Student: The target is the beta subunit of a bacterial C-deglycosylation enzyme: MPTKLMRLGFDDRILSNKHFQPIALNDNTVGFNLGVYLNYYRGVAISCIDKLELSVNGKSVPEHFICVVINEKKFTVAQLKDLYSEFWGIRNKIDLEVYNGGLPPGEHDIELTLELRNPYMRFAPRVYGMFDSSAHKTMTLAQEVKTL

The starting binder is: ETLMERFSRKFHKAHEKAMKIKRKLFDFEDEDIEYDAELYRKYERAAAEVDAVIAQFMKELEALNQ

Computed backbone of the complex, before any changes:
């Protein structure tokens, strides 16, 4: 059980308005994309993501619907813990591609649970500082479609 | 004031300063932002201040565990 999670601030800059958009395959909506920015002053290794969970309109998105896109490479959520050499830089966006069949047009309530380990704040062997980079925002699904 | 309380206060102050500058340098929702070398140097100095706060905290924490 973690002792304390530290909020970093700048929560309004975590979820992208521009990159919340439908995903289409051969003119069929298959899901939606959610862009995510880092709210930390430096970059972190992707393996420092200790928790990543998504809810849309109050309903949890099953983990196996989520594909994490980092530098044009695609990973499952389960693979993130092993990505020591993949880096989330201060200038980089990651994308969550959610293959749930899509969302209707209009506004949606998006809740991202995102917890980051800070390897430079080591309190004991395997005990690190934790940052809460979670965000909760009502966003309008963009008209621009991401075509696979 | 405990070690953790002092660290939290110093960290958030320095981190807020660095993040305010980062926000002006890298707004991915605004593709028209031009590179500003002087502002980037200010960002790097602010980021180094955050690094120093973390380093001092870790030094003090190690001293308590001896």
């Amino acid at each position: 059980m973690p002792t304390k999670l530290m909020r970093l601030g700048f929560d309004d800059r975590i979820l992208s308005n521009k990159h919340f958009q439908p995903i289409a395959l051969n003119d069929n909506t298959v899901g939606f994309n959610l862009g995510v920015y880092l709210n930390y002053y430096r970059g972190v290794a992707i393996s420092c993501i200790d928790k990543l969970e998504l809810s849309v309109n109050g309903k949890s998105v099953p983990e196996h619907f989520i594909c994490v896109v980092i530098n044009e490479k695609k990973f499952t959520v389960a693979q993130l813990k092993d990505l020591y050499s993949e880096f989330w830089g201060i200038r980089n966006k990651i994308d969550l591609e959610v293959y749930n069949g899509g969302l209707p047009p209009g506004e949606h309530d998006i809740e991202l649970t995102l917890e980051l380990r800070n390897p430079y704040m080591r309190f004991a062997p395997r005990v690190y500082g934790m940052f809460d980079s979670s965000a909760h925002k009502t966003m309008t699904l963009a008209q621009e479609v991401k075509t696979l | 004031e405990t070690l953790m309380e002092r660290f939290s206060r110093k960290f958030h102050k320095a981190h807020e300063k660095a993040m305010k500058i980062k926000r002006k340098l890298f707004d991915f929702e605004d593709e028209d932002i031009e590179y500003d070398a002087e502002l980037y140097r200010k960002y790097e100095r602010a980021a180094a201040e955050v690094d120093a706060v973390i380093a001092q905290f870790m030094k003090e924490l190690e001293a308590l565990n001896q």

How does it sit?

Tutor: Two helices and their connecting loop lie against a surface made mostly of target loops. The helices meet the target's Phe10, Tyr41 and Met121, while the binder's loop reaches Arg13, Lys18 and Tyr37. All structures and binding effects here are computed estimates, untested by experiment.

Student: Take binder Met19 to His, Phe28 to Val, Tyr43 to Glu and Asp51 to Tyr. Met19 contacts target Phe10 and residues 39–41, Phe28 meets Tyr37 and Arg91, and Tyr43 and Asp51 hydrogen-bond to Tyr41. Is affinity gained or lost?

Tutor: Predicted affinity falls sharply, and no reliable binding arrangement emerges. Disturbing so much packing and bonding at once is probably too costly.

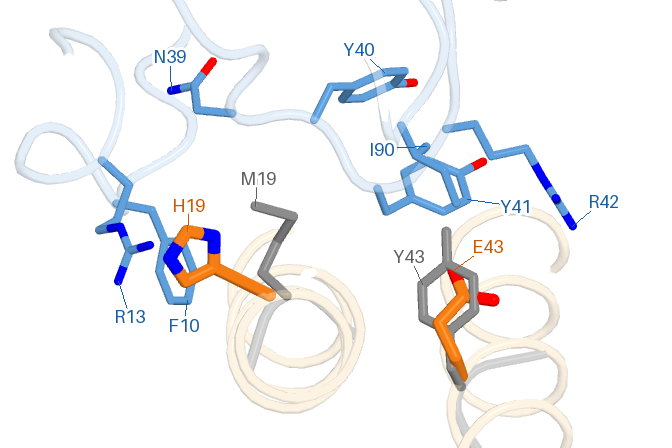
Met19 to His and Tyr43 to Glu, overlaid on the starting pose near target Phe10, Tyr41 and Ile90, with old side chains gray, new ones orange and target residues blue. The close-ups each come from a single predicted structure, whose polar contacts are dashed; only those that persist from model to model count as bonds in the text.

Student: Next are Phe28 to Arg, Tyr43 to Ile and Met58 to Asp, which respectively contact target Tyr37 and Arg91, Tyr41 and Ile90, and Met121 and Arg122. Is this a poorer binder?

Tutor: Yes, as modelled. Ile43 packs against target Tyr41 and Ile90, but Arg28 and Asp58 find no stable partners, and the binder shifts. Charges probably substitute badly for that hydrophobic packing.

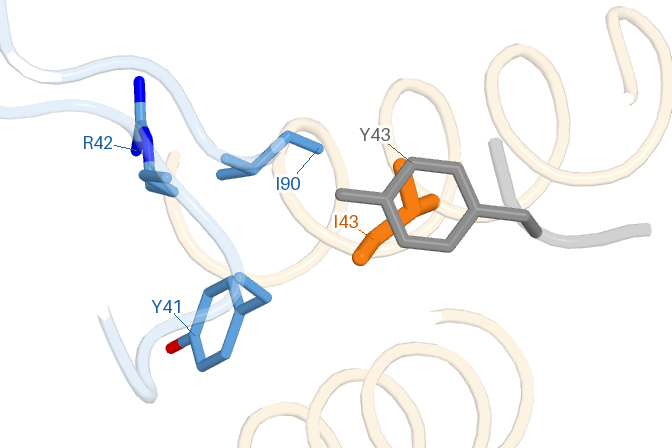
Tyr43 to Ile near target Tyr41, Arg42 and Ile90.

Student: Imagine only Ile54 to Gly, where isoleucine rests against target Tyr41. How would affinity compare?

Tutor: It is predicted to be lower. Glycine has no side chain to maintain the contact and may also loosen the helix.

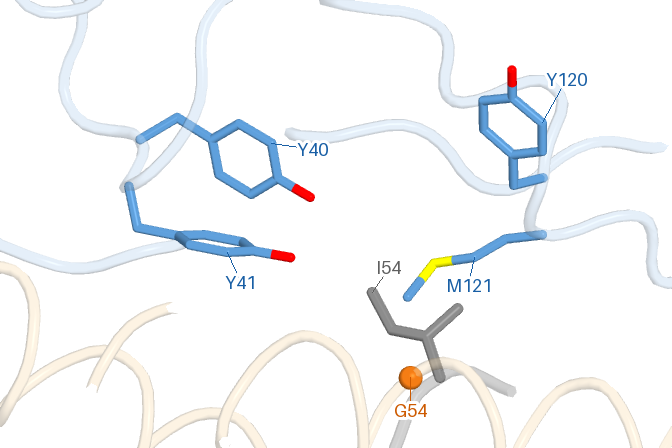
Ile54 to Gly near target Tyr41 and Met121.

Student: Binder Arg23 lies against target Arg13. Does Arg23 to His cost anything?

Tutor: No, predicted binding improves, making this the running best. His23 touches target Phe10 as well as Arg13. Being mostly uncharged, it probably relieves repulsion between the arginines.

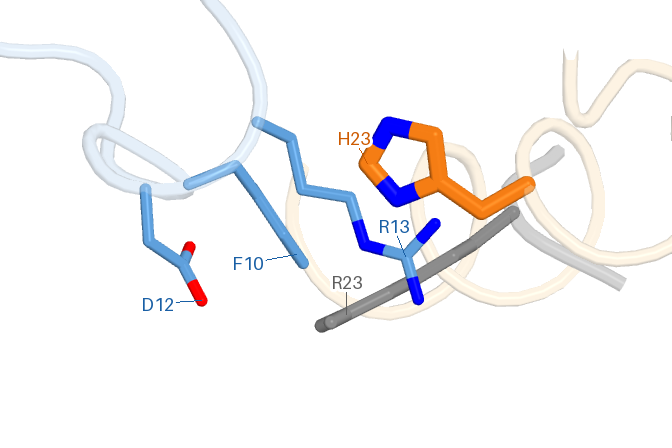
Arg23 to His near target Phe10 and Arg13.

Student: Ser8 has no stable target partner. Does Ser8 to Lys gain or lose affinity?

Tutor: Neither, by prediction, so it is not kept. Lys8 reaches target Met6, but binder His12 loses a hydrogen bond to the Arg7 backbone, perhaps offsetting that.

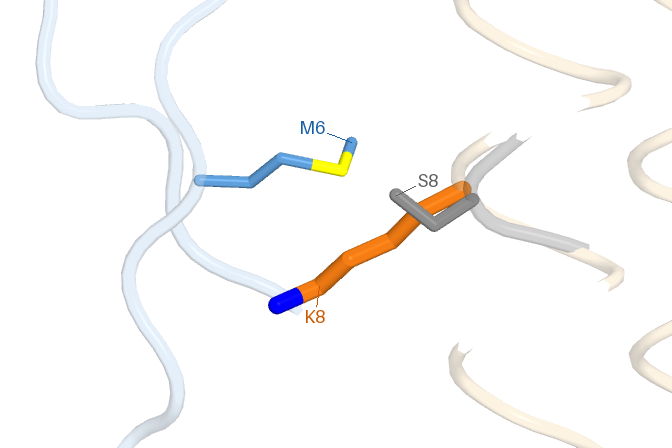
Ser8 to Lys near target Met6.

Student: Lys20 leans on target Phe10. Does Lys20 to Val make a poorer binder?

Tutor: No, the model rates it equivalent, and lysine stays. Valine also touches that ring, suggesting the contact needs no charge.

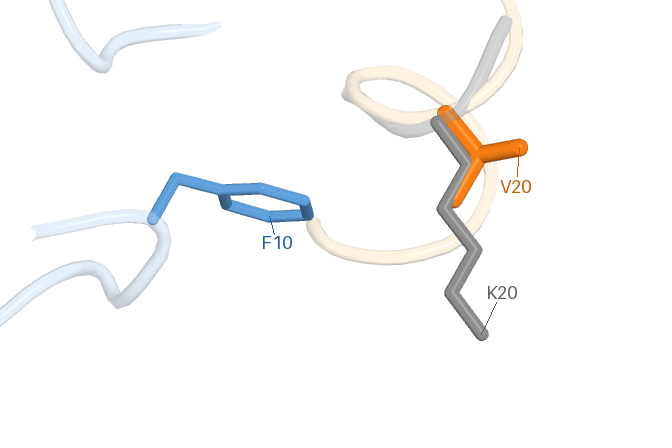
Lys20 to Val beside target Phe10.

Student: Imagine Phe7 to Leu, His23 to Tyr and Phe28 to Lys. Phe7 touches target Met6 and Met121, His23 touches Phe10 and Arg13, and Phe28 touches Tyr37, Arg91 and Asn92. How would affinity compare?

Tutor: Computed affinity is lower. Tyr23 keeps both partners, and Lys28 hydrogen-bonds to target Tyr37 and Ile90 but leaves Arg91 and Asn92. Leu7 loses contact. Removing the two phenyl rings may be responsible.

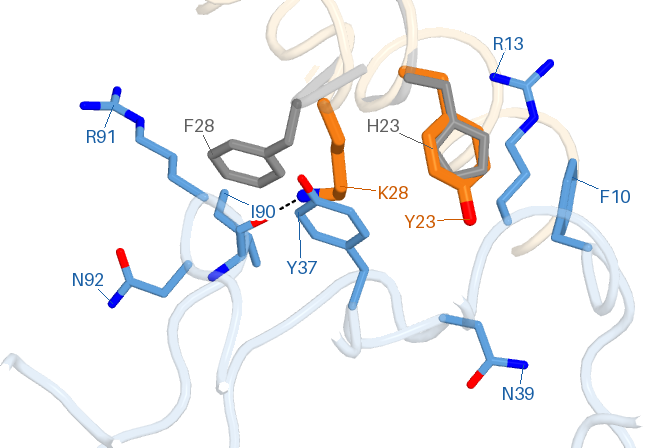
Phe28 to Lys and His23 to Tyr near target Phe10, Arg13, Tyr37 and Arg91.

Student: Do His15 to Val, Lys22 to Met and His23 to Ile cost anything? His15 contacts target Leu8, Tyr40 and Tyr41, Lys22 bonds to the Leu38 and Tyr40 backbone, and His23 meets Phe10 and Arg13.

Tutor: Yes, the predicted loss is large. Ile23 keeps its partners, but Val15 retains only target Leu8, and Met22 only packing with Ile90. Neither side chain can replace the lost hydrogen bonds, a likely cause.

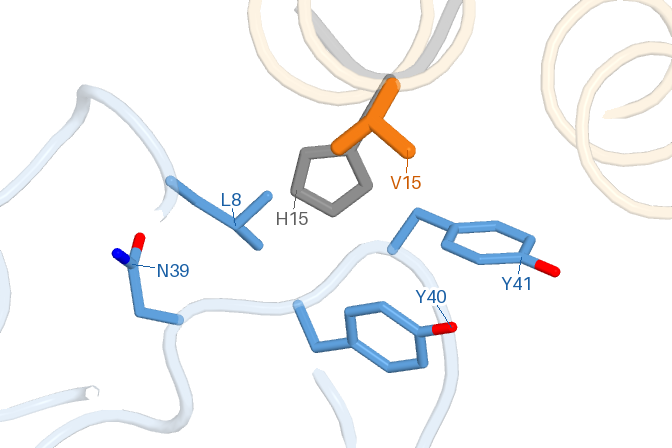
His15 to Val near target Leu8, Tyr40 and Tyr41.

Student: Do Phe11 to Gln, Glu16 to Phe and Phe28 to Tyr gain or lose affinity? Phe11 touches target Met6, Leu8 and Tyr40, Glu16 touches Phe10, and Phe28 sits by Tyr37 and Arg91.

Tutor: They lose it, in the model. Phe16 still meets target Phe10, and Tyr28 adds a bond to Ile90's backbone, but Gln11 keeps only Met6. A polar amide probably suits that greasy patch poorly.

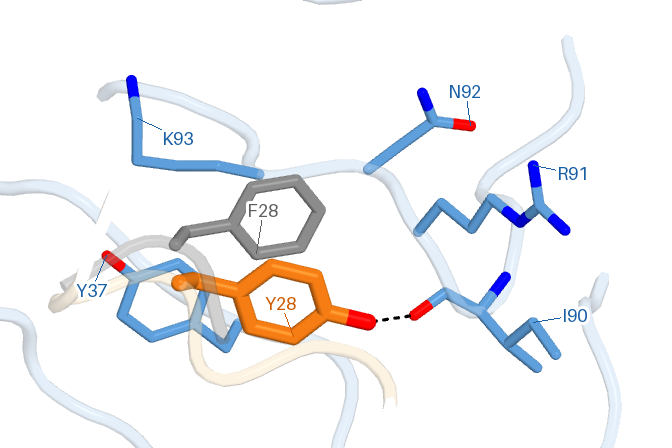
Phe28 to Tyr near target Tyr37, Ile90 and Arg91.

Student: Do Asp27 to Gln, Ala47 to Asp and Met58 to Ser give a poorer binder? Asp27 pairs with target Arg13, Ala47 touches Tyr41, and Met58 touches Arg122 and Phe123.

Tutor: Yes, far poorer by prediction. Asp47 gains a salt bridge to target Arg42, and Ser58 bonds to Arg122's backbone. Losing Asp27's salt bridge and Met58's packing may outweigh both, as may placing a charge against target Tyr41.

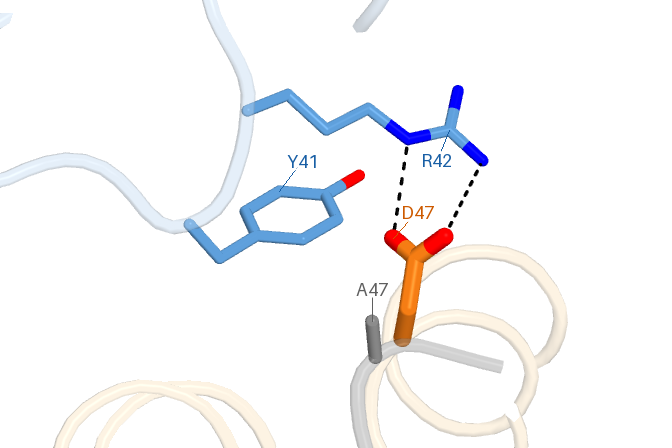
Ala47 to Asp near target Tyr41 and Arg42.

Student: Imagine Lys20 to Arg, Tyr43 to Phe and Leu61 to Trp. Lys20 touches target Phe10, Tyr43 touches Ile90 and bonds to Tyr41's backbone, and Leu61 touches Phe123. How would affinity compare?

Tutor: Predicted affinity is higher, and all three enter the running best. Arg20 keeps target Phe10, Phe43 keeps Ile90 without the hydrogen bond, and Trp61 spans Phe123 and Met1. The larger ring may help, though no replacement is isolated.

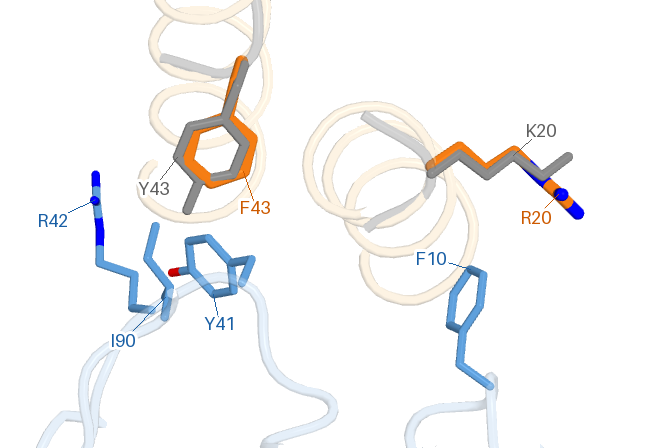
Tyr43 to Phe and Lys20 to Arg near target Phe10, Tyr41 and Ile90.

Student: Do Arg20 to Lys, Phe26 to Leu and Glu31 to His cost anything? Arg20 meets target Phe10, Phe26 covers Ile90 and Arg91, and Glu31 pairs with Lys18.

Tutor: Yes, modelled binding weakens. Lys20 keeps its partner, but Leu26 leaves target Ile90 and His31 loses the salt bridge. Binder Phe28 also loses contacts, suggesting the loop settles less well.

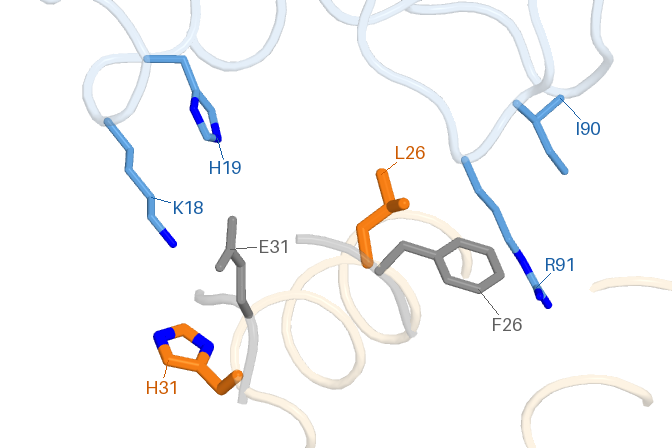
Phe26 to Leu and Glu31 to His near target Lys18, Ile90 and Arg91.

Student: Do Phe11 to Gln, Glu16 to Leu and Met58 to Leu gain or lose affinity? Phe11 contacts target Met6, Leu8, Tyr40 and Phe131, Glu16 contacts Phe10, and Met58 contacts Met121 and Phe123.

Tutor: A loss is predicted. Leu16 stays on target Phe10, but Gln11 again keeps only Met6, and Leu58 merely grazes Tyr120 and Arg122. Thinner hydrophobic packing probably explains it.

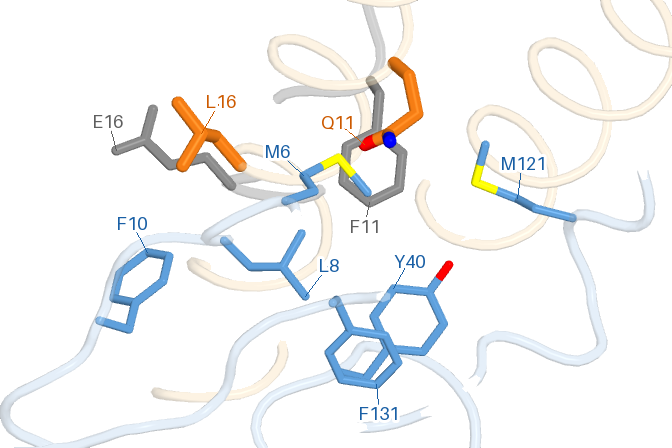
Phe11 to Gln and Glu16 to Leu near target Met6, Leu8, Phe10 and Phe131.

Student: Val50 touches target Tyr41. Does Val50 to Thr make a poorer binder?

Tutor: No, it is computed to be equivalent, and valine stays. Threonine keeps the contact, presumably because its shape is similar.

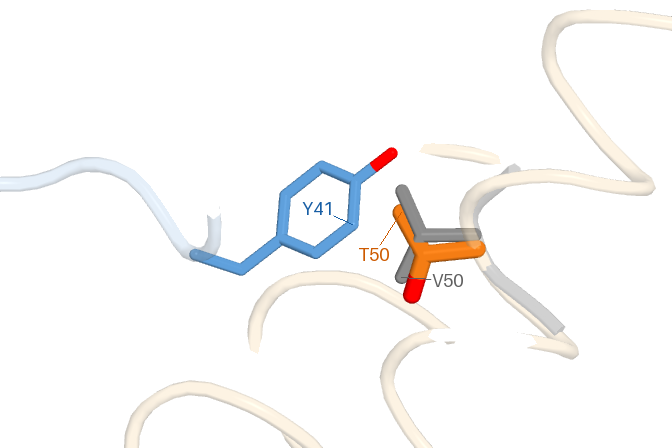
Val50 to Thr beside target Tyr41.

Student: Imagine Ser8 to Lys, His12 to Gly, His15 to Tyr and binder Tyr40 to Glu. Positions 8 and 40 lack stable partners. His12 contacts target Met6 and Arg7, and His15 contacts Leu8, Tyr40 and Tyr41. How would affinity compare?

Tutor: It is predicted to be higher, and all four join the running best. Tyr15 keeps that packing, adds target Phe10 and hydrogen-bonds to Asn39's side chain and backbone. Glu40 pairs with Arg91, Lys8 bonds to Leu5's backbone, and Gly12 only brushes Met6. Lys8 alone made little difference earlier, so Tyr15 and Glu40 are plausible contributors.

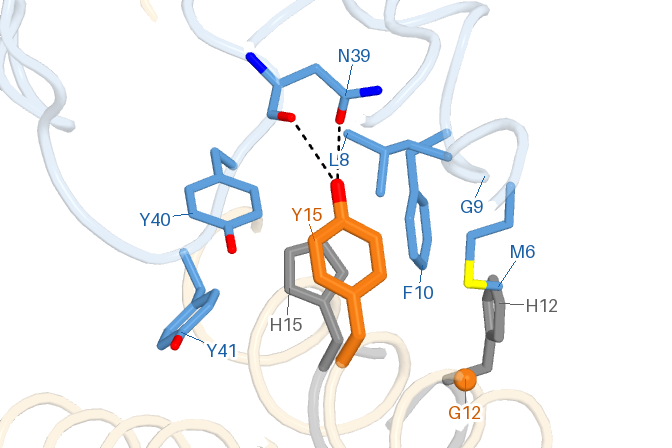
His15 to Tyr and His12 to Gly near target Met6, Phe10, Asn39 and Tyr41.

Student: Do Tyr15 to Phe, Phe26 to Leu and Val50 to Lys cost anything? Tyr15 bonds to target Asn39, Phe26 covers Ile90 and Arg91, and Val50 touches Tyr41.

Tutor: Yes, predicted binding drops steeply. Leu26 and Lys50 keep their partners, but Phe15 loses the bonds to target Asn39 and contact with Tyr41. The missing hydroxyl may matter, as may the new charge beside Tyr41.

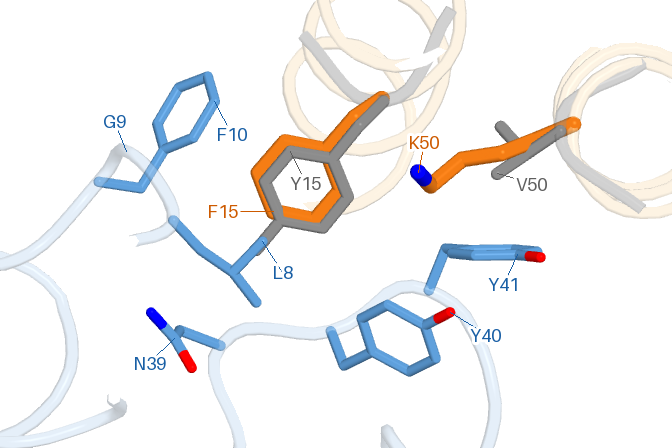
Tyr15 to Phe and Val50 to Lys near target Asn39 and Tyr41.

Student: Does Val50 to Ala, at that same contact with target Tyr41, gain or lose affinity?

Tutor: Neither, in the model, so valine stays. Alanine still reaches the ring, suggesting little bulk is needed.

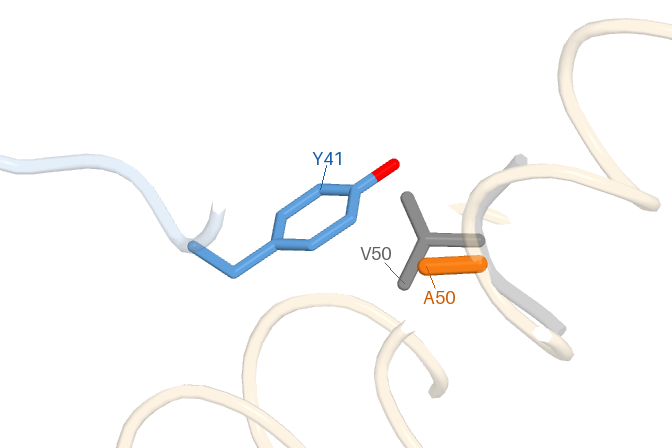
Val50 to Ala beside target Tyr41.

Student: Which design is best overall?

Tutor: The one carrying Lys8, Gly12, Tyr15, Arg20, His23, Glu40, Phe43 and Trp61, predicted to bind far better than the start: ETLMERFKRKFGKAYEKAMRIKHKLFDFEDEDIEYDAELERKFERAAAEVDAVIAQFMKEWEALNQ

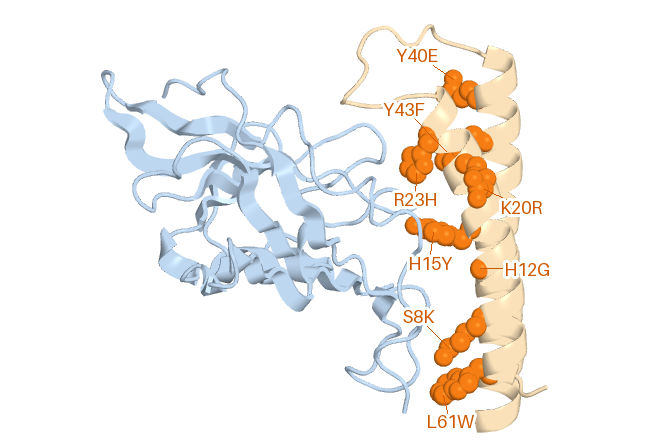
The final complex, with target pale blue, binder pale orange and side chains differing from the start as orange spheres.

Student: What does this target want from a binder?

Tutor: The predictions favor hydrophobic side chains at binder positions 11, 19, 54 and 58, and rings at 26, 28 and 61. They favor Tyr15 and Lys22 bonding to the target's 38–40 loop, and acids at 27, 31 and 40 facing target Arg13, Lys18 and Arg91. Much of this rests on grouped replacements.

The single replacements are clearer: position 20 tolerates valine, and position 50 accepts small uncharged residues. The predictions argue against glycine at 54 and against arginine at 23, where histidine better suits the target's Arg13.